# Antibody Fv substitutions against a putative phage DNA-packaging protein

The target was a putative phage DNA-packaging protein from Staphylococcaceae.

Target sequence: MTPDDVRAINEWSKAQYDDARLNVLIEKYIGVAEAYCNHEFSEPYPEGVQLFVAKSIKQFEIEFLSGRSMGSVSYTFKDDVGLTQYLKRYRKMVW

Starting Fv, with heavy (HC) and light (LC) chains each numbered sequentially: VH: QVQLQQSGAELMKPGASVKISCKATGYTFTDYFMAWVKQRPGHGLEWIGEIFPYTGDTNYNEKFKGKATFTADTSSNTAYMQLSSLTSEDSAVYYCARLDFLLYLLDYWGQGTTLTVSS VL: DIQMTQTTSSLSASLGDRVTISCRASQDIRNDVNWYQQKPDGTVKLLIYYTKHLESGVPSRFSGSGSGTDYSLTISNLEQEDIATYFCQQSFSLTLTFGGGTKLEIK

Folding the sequences together gives this model.
Amino acid sequence: MTPDDVRAINEWSKAQYDDARLNVLIEKYIGVAEAYCNHEFSEPYPEGVQLFVAKSIKQFEIEFLSGRSMGSVSYTFKDDVGLTQYLKRYRKMVW
Amino acid sequence: QVQLQQSGAELMKPGASVKISCKATGYTFTDYFMAWVKQRPGHGLEWIGEIFPYTGDTNYNEKFKGKATFTADTSSNTAYMQLSSLTSEDSAVYYCARLDFLLYLLDYWGQGTTLTVSS
Amino acid sequence: DIQMTQTTSSLSASLGDRVTISCRASQDIRNDVNWYQQKPDGTVKLLIYYTKHLESGVPSRFSGSGSGTDYSLTISNLEQEDIATYFCQQSFSLTLTFGGGTKLEIK
């Protein structure tokens, strides 16, 4: 998954945001997806995982740029907008 | 080239107020949060909070609510921190730093402003 | 608040050495740790972000590793210019917190 994949999913221009920062954000949200699904993913990532990652980055951007207080929006991942719906089919149950 | 230039050292009496400035150059001032950090000998680094210059929105560490007040002047690309009701506990070096909101990190720092509060 | 602990406050090493600086979080921070260098003149810069990623312009002799609660910064082939205090910092919570710092000196 590349920075341009994130831009395409989020309808951002090719020049929007730094590639190095976006690559790290991709890594970060893959880690969140792996924690939710209880297993690791490898490339090529499933389409639902890619949508989860890109839309999670977009949700974080919206919360900062809308002027909302960081105190009123959790910085720790919460599924406030139902983004984990993209992951449910990949989830392994842990007992 | 990103630069954050802070105002000079301050010597203040207890009970007074002080305003420290941080002038930003080399980037679009309104695109990034500006954070403030306190450093006392033996106490490490403490995050005070940040301001988003575009909206004026602020976030404060609970420890500094009522002590620190942030403002920003978008016409001069300058962020300000005011410290009120000064005590010897406020003697420290204060940094401004640019906050990258995507990863919530401090990628460029000012040179620091030394505040000394003595009777 | 998430407490960041650097148990080693001061560390002496020789030029050319490999040095490792440790940082422990009071809870799992899921790799949300950054490392800063403060030179003796007070100049601060970002070295490493999100555990292991080098900031632009940082020499490749710096590296970071860790997971969960335990993180480290490694300097290979120590140089004179690496004399500084090194701080870890977590970005997992909305309240940013720093480690107490590790001062690196040359023997």

All structures and binding outcomes here were computed, and none was measured.

## Serine in place of HC Asp57, glutamate in place of HC Leu102

This design was predicted to bind far worse than its parent, the starting Fv. HC Leu102, in CDR-H3, had packed against target Tyr17 and Leu25, while HC Asp57, in CDR-H2, only grazed target Arg68. No reliable pose emerged for the variant. Putting a charge into a hydrophobic contact was a plausible cause, though the pair could not be separated here.

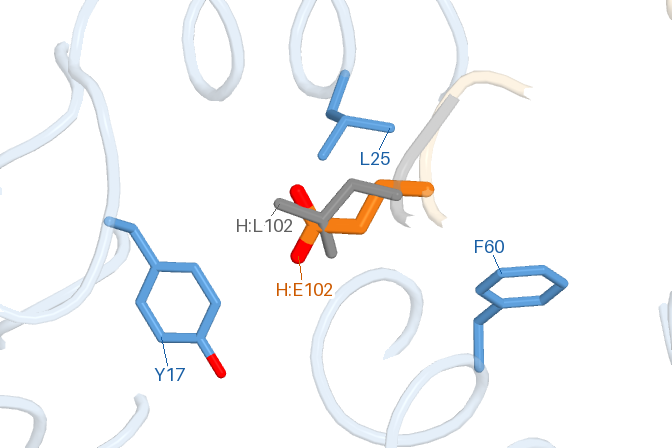
Glutamate in place of HC Leu102, with the old side chain gray, the new one orange, and target Tyr17, Leu25 and Phe60 blue. Dashes in these pictures mark polar contacts in a single prediction; the description keeps to bonds found in a majority of the models.

## Leucine in place of HC Phe33

Leucine at this CDR-H1 position outperformed the parent in silico and was carried forward. Phenylalanine had rested on target Phe64; leucine kept that contact and added Met70, perhaps because a flexible aliphatic chain fitted the patch better.

Elsewhere, the HC Phe101 backbone gained a hydrogen bond to target Tyr75, and LC Leu94 reached target Gly71. HC Phe101 left target Leu65, HC Tyr104 left target Phe64, and LC Asp32 lost its salt bridge to target Lys28.

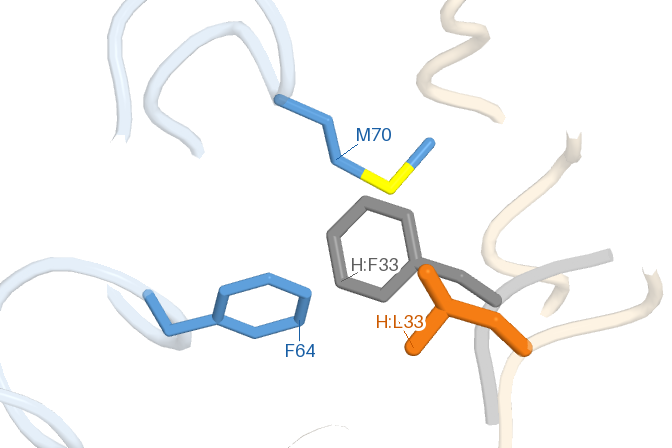
Leucine in place of HC Phe33, beside target Phe64 and Met70.

## Glutamate in place of HC Leu102, glycine in place of LC Ser91

These substitutions were expected to reduce affinity sharply and were dropped. In the parent, HC Leu102 sat against target Tyr17, Leu25 and Phe60, and LC Ser91, in CDR-L3, brushed target Tyr75. Again the binder could not be placed with confidence. Glutamate was common to both failures and so became the main suspect, although glycine might also have loosened its loop.

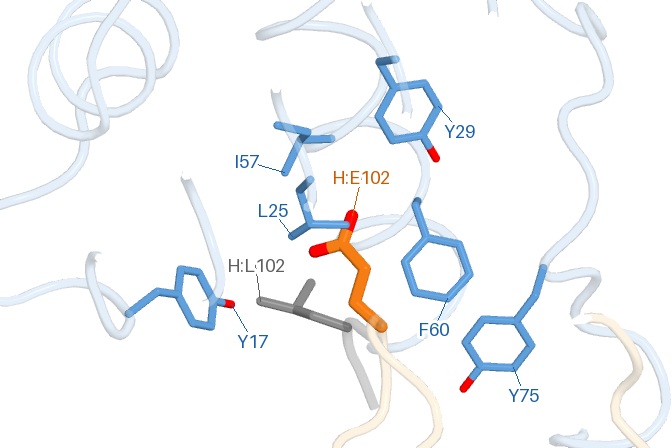
Glutamate in place of HC Leu102, overlaid on the parent's pose near target Tyr17, Leu25 and Phe60.

## Serine in place of HC Asp57

On its own, serine left predicted binding about the same, so the parent stayed. Aspartate had skimmed target residues Gly67 to Met70. Serine packed against target Arg68 and hydrogen-bonded to its backbone, while LC Leu94 lost target Gly71, possibly an even trade. This result further implicated glutamate in the first design.

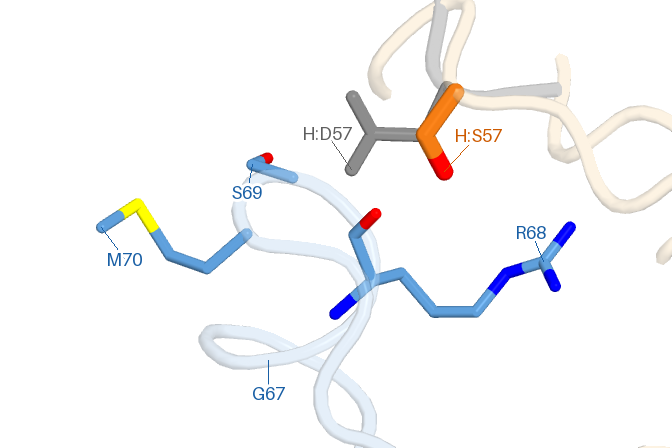
Serine in place of HC Asp57, alongside target Gly67, Arg68, Ser69 and Met70.

## Glutamate in place of LC Asp32

Lengthening this CDR-L1 acid was predicted to diminish binding, and aspartate was retained. It had no stable target contact in this parent, whereas glutamate formed a salt bridge with target Lys28. LC Lys52 also paired with target Glu27, but the backbone hydrogen bond from HC Phe101 to target Tyr75 disappeared. Salt bridges carry desolvation costs, so these may have returned too little to cover that loss.

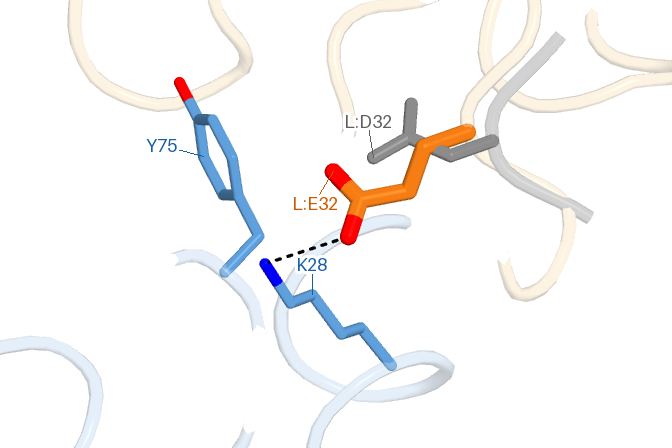
Glutamate in place of LC Asp32, with target Lys28 and Tyr75.

## Phenylalanine in place of HC Tyr104

Without this CDR-H3 hydroxyl, the design underperformed in silico and was set aside. Tyrosine had lain against target Tyr75, while phenylalanine met target Phe64 instead. LC Tyr49 lost its hydrogen bond to target Arg21, and LC Leu94 lost target Tyr75, suggesting that the less polar ring disturbed how the light chain sat.

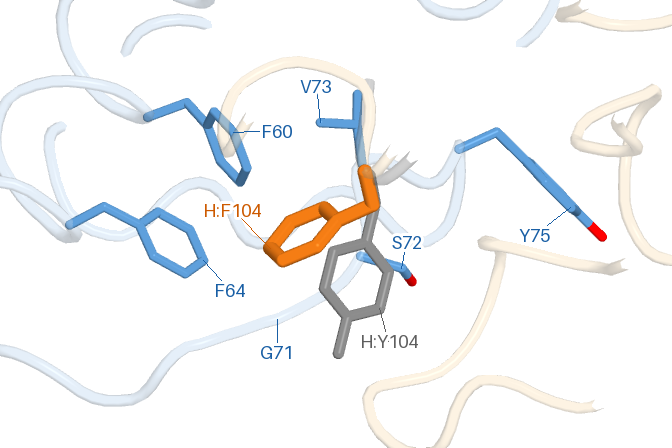
Phenylalanine in place of HC Tyr104, among target residues including Phe60, Phe64 and Tyr75.

## Asparagine in place of HC Phe52, tyrosine in place of HC Phe101

Together these were predicted to boost binding, and the design became the parent. HC Phe52, in CDR-H2, had covered target Phe64 and Leu65; asparagine stayed against Phe64 and hydrogen-bonded to its backbone. At HC position 101, tyrosine preserved packing with target Phe60, Glu61 and Phe64. It hydrogen-bonded to target Tyr17, where phenylalanine had only packed, but lacked the backbone bond to Tyr75.

The pose also shifted. HC Tyr54 settled onto target Phe64 and Leu65, LC Asp32 regained target Lys28, and HC Tyr104 and LC Leu94 left target Tyr75. The new polar contacts may have helped, but this design alone could credit neither substitution.

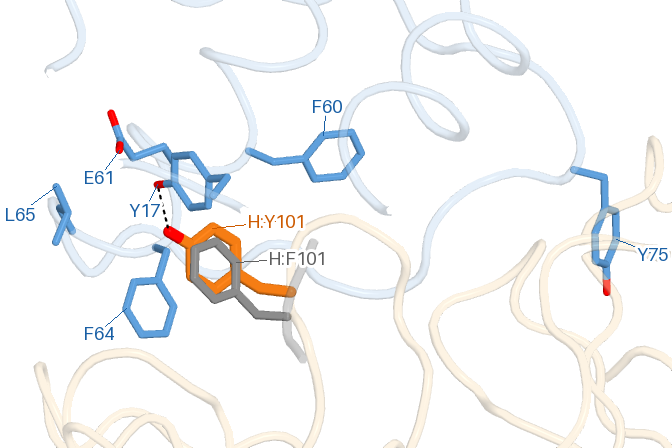
Tyrosine in place of HC Phe101, with target residues including Tyr17, Phe60, Glu61 and Phe64.

## Arginine in place of HC Asp57

Arginine performed on a par with the parent in silico and was not kept. Where aspartate had lightly touched target Gly67 and Arg68, arginine packed against Gly67 and Ser69 and hydrogen-bonded to the Gly67 backbone. The cost of ordering a long side chain may have cancelled those gains.

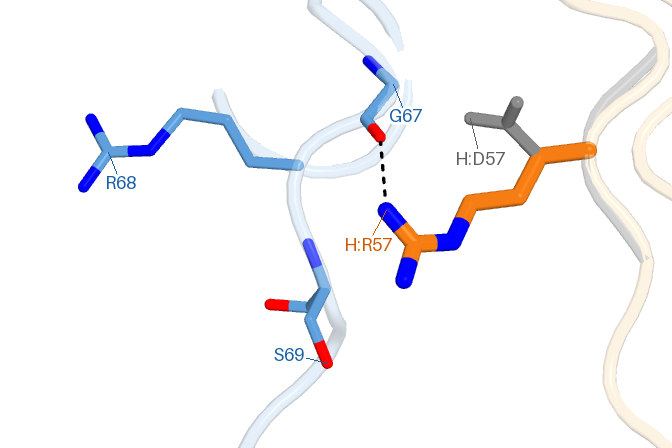
Arginine in place of HC Asp57, next to target Gly67, Arg68 and Ser69.

## Tryptophan in place of LC Tyr50

With tryptophan in CDR-L2, the Fv was predicted to bind far worse, so tyrosine stayed. Tyrosine had spanned Val24, Glu27 and Lys28 along a target helix, and tryptophan held only Val24 and Lys28. The LC Asp32 salt bridge to target Lys28 and the LC Tyr49 hydrogen bond to target Arg21 also broke. The larger ring probably fitted poorly among its neighbours.

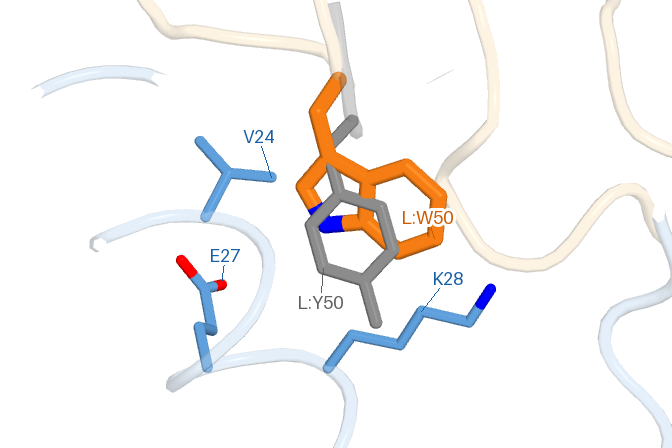
Tryptophan in place of LC Tyr50, with target Val24, Glu27 and Lys28.

## Serine in place of HC Asp57, alongside HC Asn52 and Tyr101

In this parent, serine was expected to enhance affinity, and it was carried forward. Aspartate had grazed target Gly67 and Arg68, and serine grazed only Gly67, so the contacts did not explain the gain. The same substitution had been neutral earlier, suggesting that its value depended on the surrounding residues and pose.

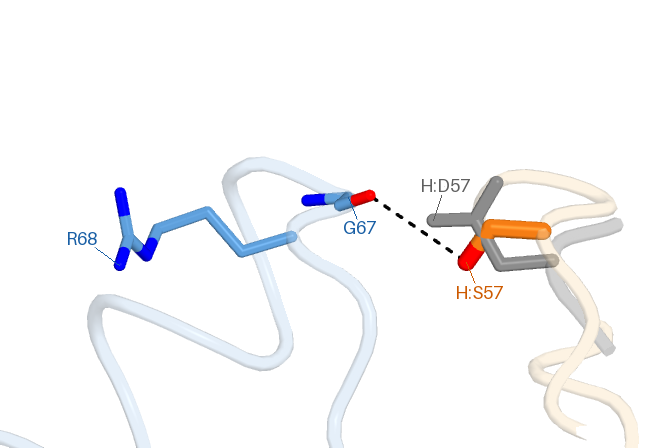
Serine in place of HC Asp57, near target Gly67 and Arg68.

## Phenylalanine in place of HC Tyr101

This reversion made little difference to predicted affinity, and tyrosine remained. Phenylalanine kept target Phe60, Glu61 and Phe64, exchanged the Tyr17 hydrogen bond for packing, and added Met70. LC Tyr50 lost target Glu27. The hydroxyl therefore looked dispensable, hinting that HC Asn52 had mattered more in the earlier pair.

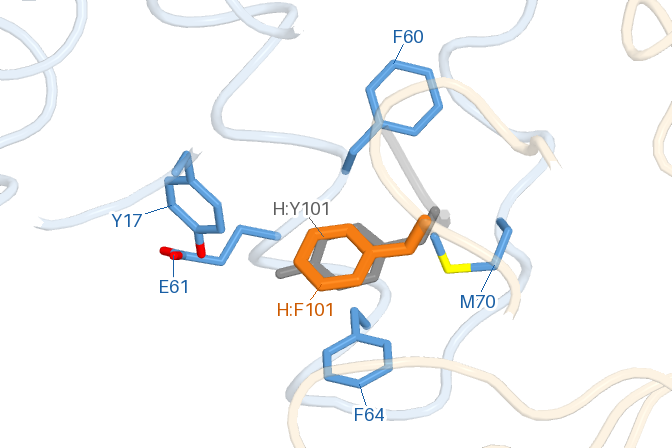
Phenylalanine in place of HC Tyr101, amid target Tyr17, Phe60, Glu61, Phe64 and Met70.

## Tryptophan in place of LC Asp32

This design underperformed badly in silico and was discarded. Aspartate had paired with target Lys28, and the variant gave no dependable pose. Lost charge and added bulk were both possible causes; since glutamate had also fared worse, size probably mattered.

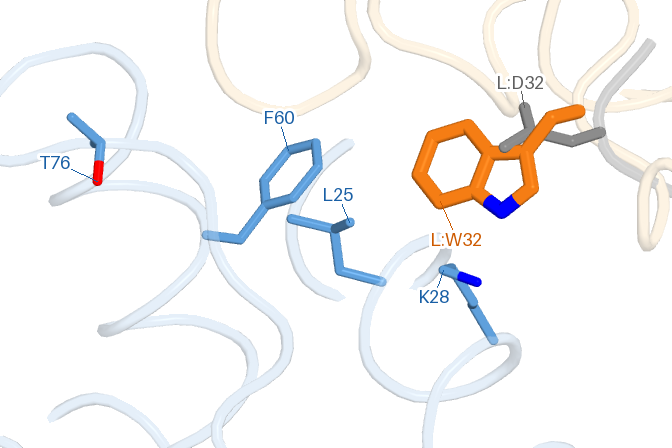
Tryptophan in place of LC Asp32, with target Leu25, Lys28, Phe60 and Thr76.

## Arginine in place of LC Tyr50, valine in place of LC Leu94

The pair was predicted to bind about as well as the parent and was not adopted. Arginine preserved packing with target Val24 and Lys28, turned the Glu27 contact into a salt bridge, and hydrogen-bonded to Tyr75. In CDR-L3, the shorter valine kept target Gly71 but lost Met70, while HC Tyr104 gained target Gly71. Both substitutions may have been neutral, or their effects may have cancelled.

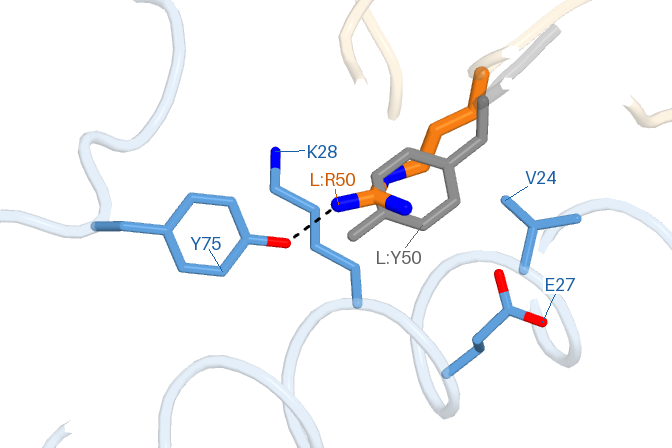
Arginine in place of LC Tyr50, beside target Val24, Glu27, Lys28 and Tyr75.

## Arginine in place of LC Tyr49

Expected affinity held roughly steady with this framework substitution, and the parent stood. Tyrosine had hydrogen-bonded to target Arg21 and packed against it and Val24; arginine merely brushed Ala20 and Arg21. HC Asp107 and LC Glu55 lost their salt bridges to target Arg21, while LC Lys52 gained one with target Glu27. The contacts did not readily explain why so much loss was tolerated.

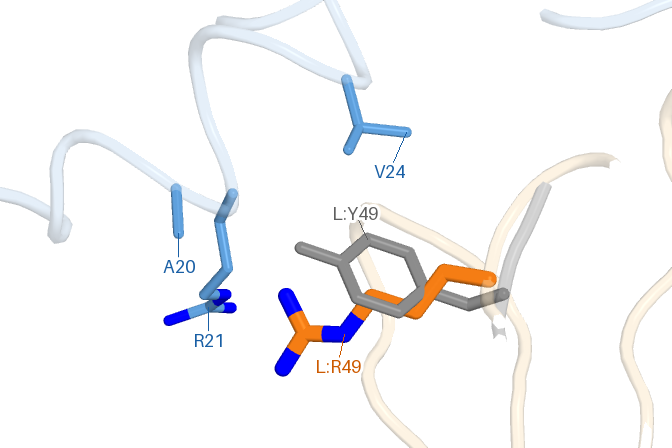
Arginine in place of LC Tyr49, near target Ala20, Arg21 and Val24.

## Histidine in place of HC Tyr54, proline in place of HC Leu102

These substitutions were predicted to diminish binding and were rejected. Histidine, in CDR-H2, kept tyrosine's contacts with target Phe64 and Leu65. Proline kept target Leu25 but swapped Tyr17 for Phe60. Neighbouring HC Tyr101 lost its target Tyr17 bond and Glu61 packing and hydrogen-bonded to Glu63, while HC Ser57 bonded to the target Gly67 backbone. Proline may have reshaped CDR-H3, though histidine could not be ruled out.

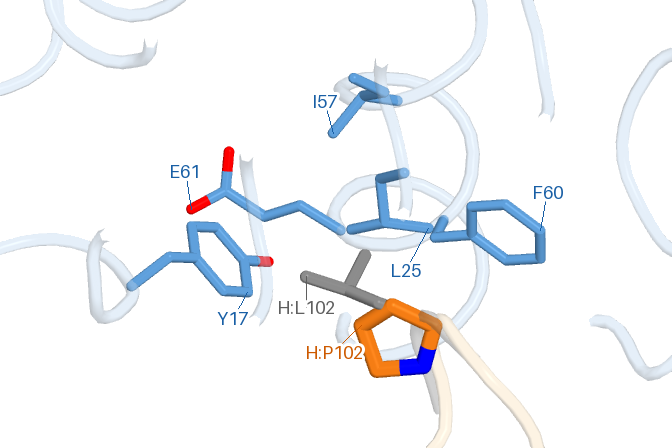
Proline in place of HC Leu102, with target residues including Tyr17, Leu25 and Phe60.

## The final design and what the predictions favored

The best design carried HC Leu33, Asn52, Ser57 and Tyr101 with an unchanged LC. It was predicted to bind far better than the start, with moderate confidence in the modelled interface.

Final sequence: VH: QVQLQQSGAELMKPGASVKISCKATGYTFTDYLMAWVKQRPGHGLEWIGEINPYTGSTNYNEKFKGKATFTADTSSNTAYMQLSSLTSEDSAVYYCARLDYLLYLLDYWGQGTTLTVSS VL: DIQMTQTTSSLSASLGDRVTISCRASQDIRNDVNWYQQKPDGTVKLLIYYTKHLESGVPSRFSGSGSGTDYSLTISNLEQEDIATYFCQQSFSLTLTFGGGTKLEIK

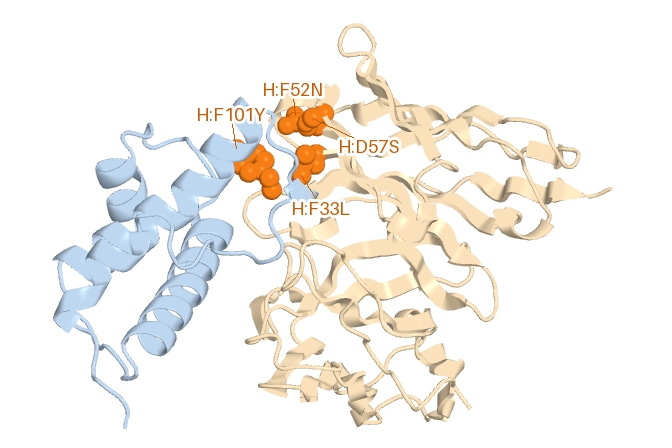
The final complex, with the target pale blue, the binder pale orange, and side chains that differ from the start as orange spheres.

The predictions favored a hydrophobic CDR-H3: either tyrosine or phenylalanine at HC position 101 against target Phe60 and Phe64, with HC Leu102 and Leu103 covering target Tyr17, Val24 and Leu25. Around target Phe64, they favored aliphatic HC Leu33 and probably the hydrogen-bonding HC Asn52. Serine at peripheral HC position 57 helped only in the later parent.

At target Lys28, the short acid LC Asp32 and the ring of LC Tyr50 suited the helix, and arginine at LC position 50 was tolerated alongside LC Val94. The salt bridges to target Arg21 appeared less essential. The predictions disfavored larger residues at LC position 32, tryptophan at LC position 50, removal of the HC Tyr104 hydroxyl, and designs with glutamate or proline at HC position 102, although those last two were only tested in pairs.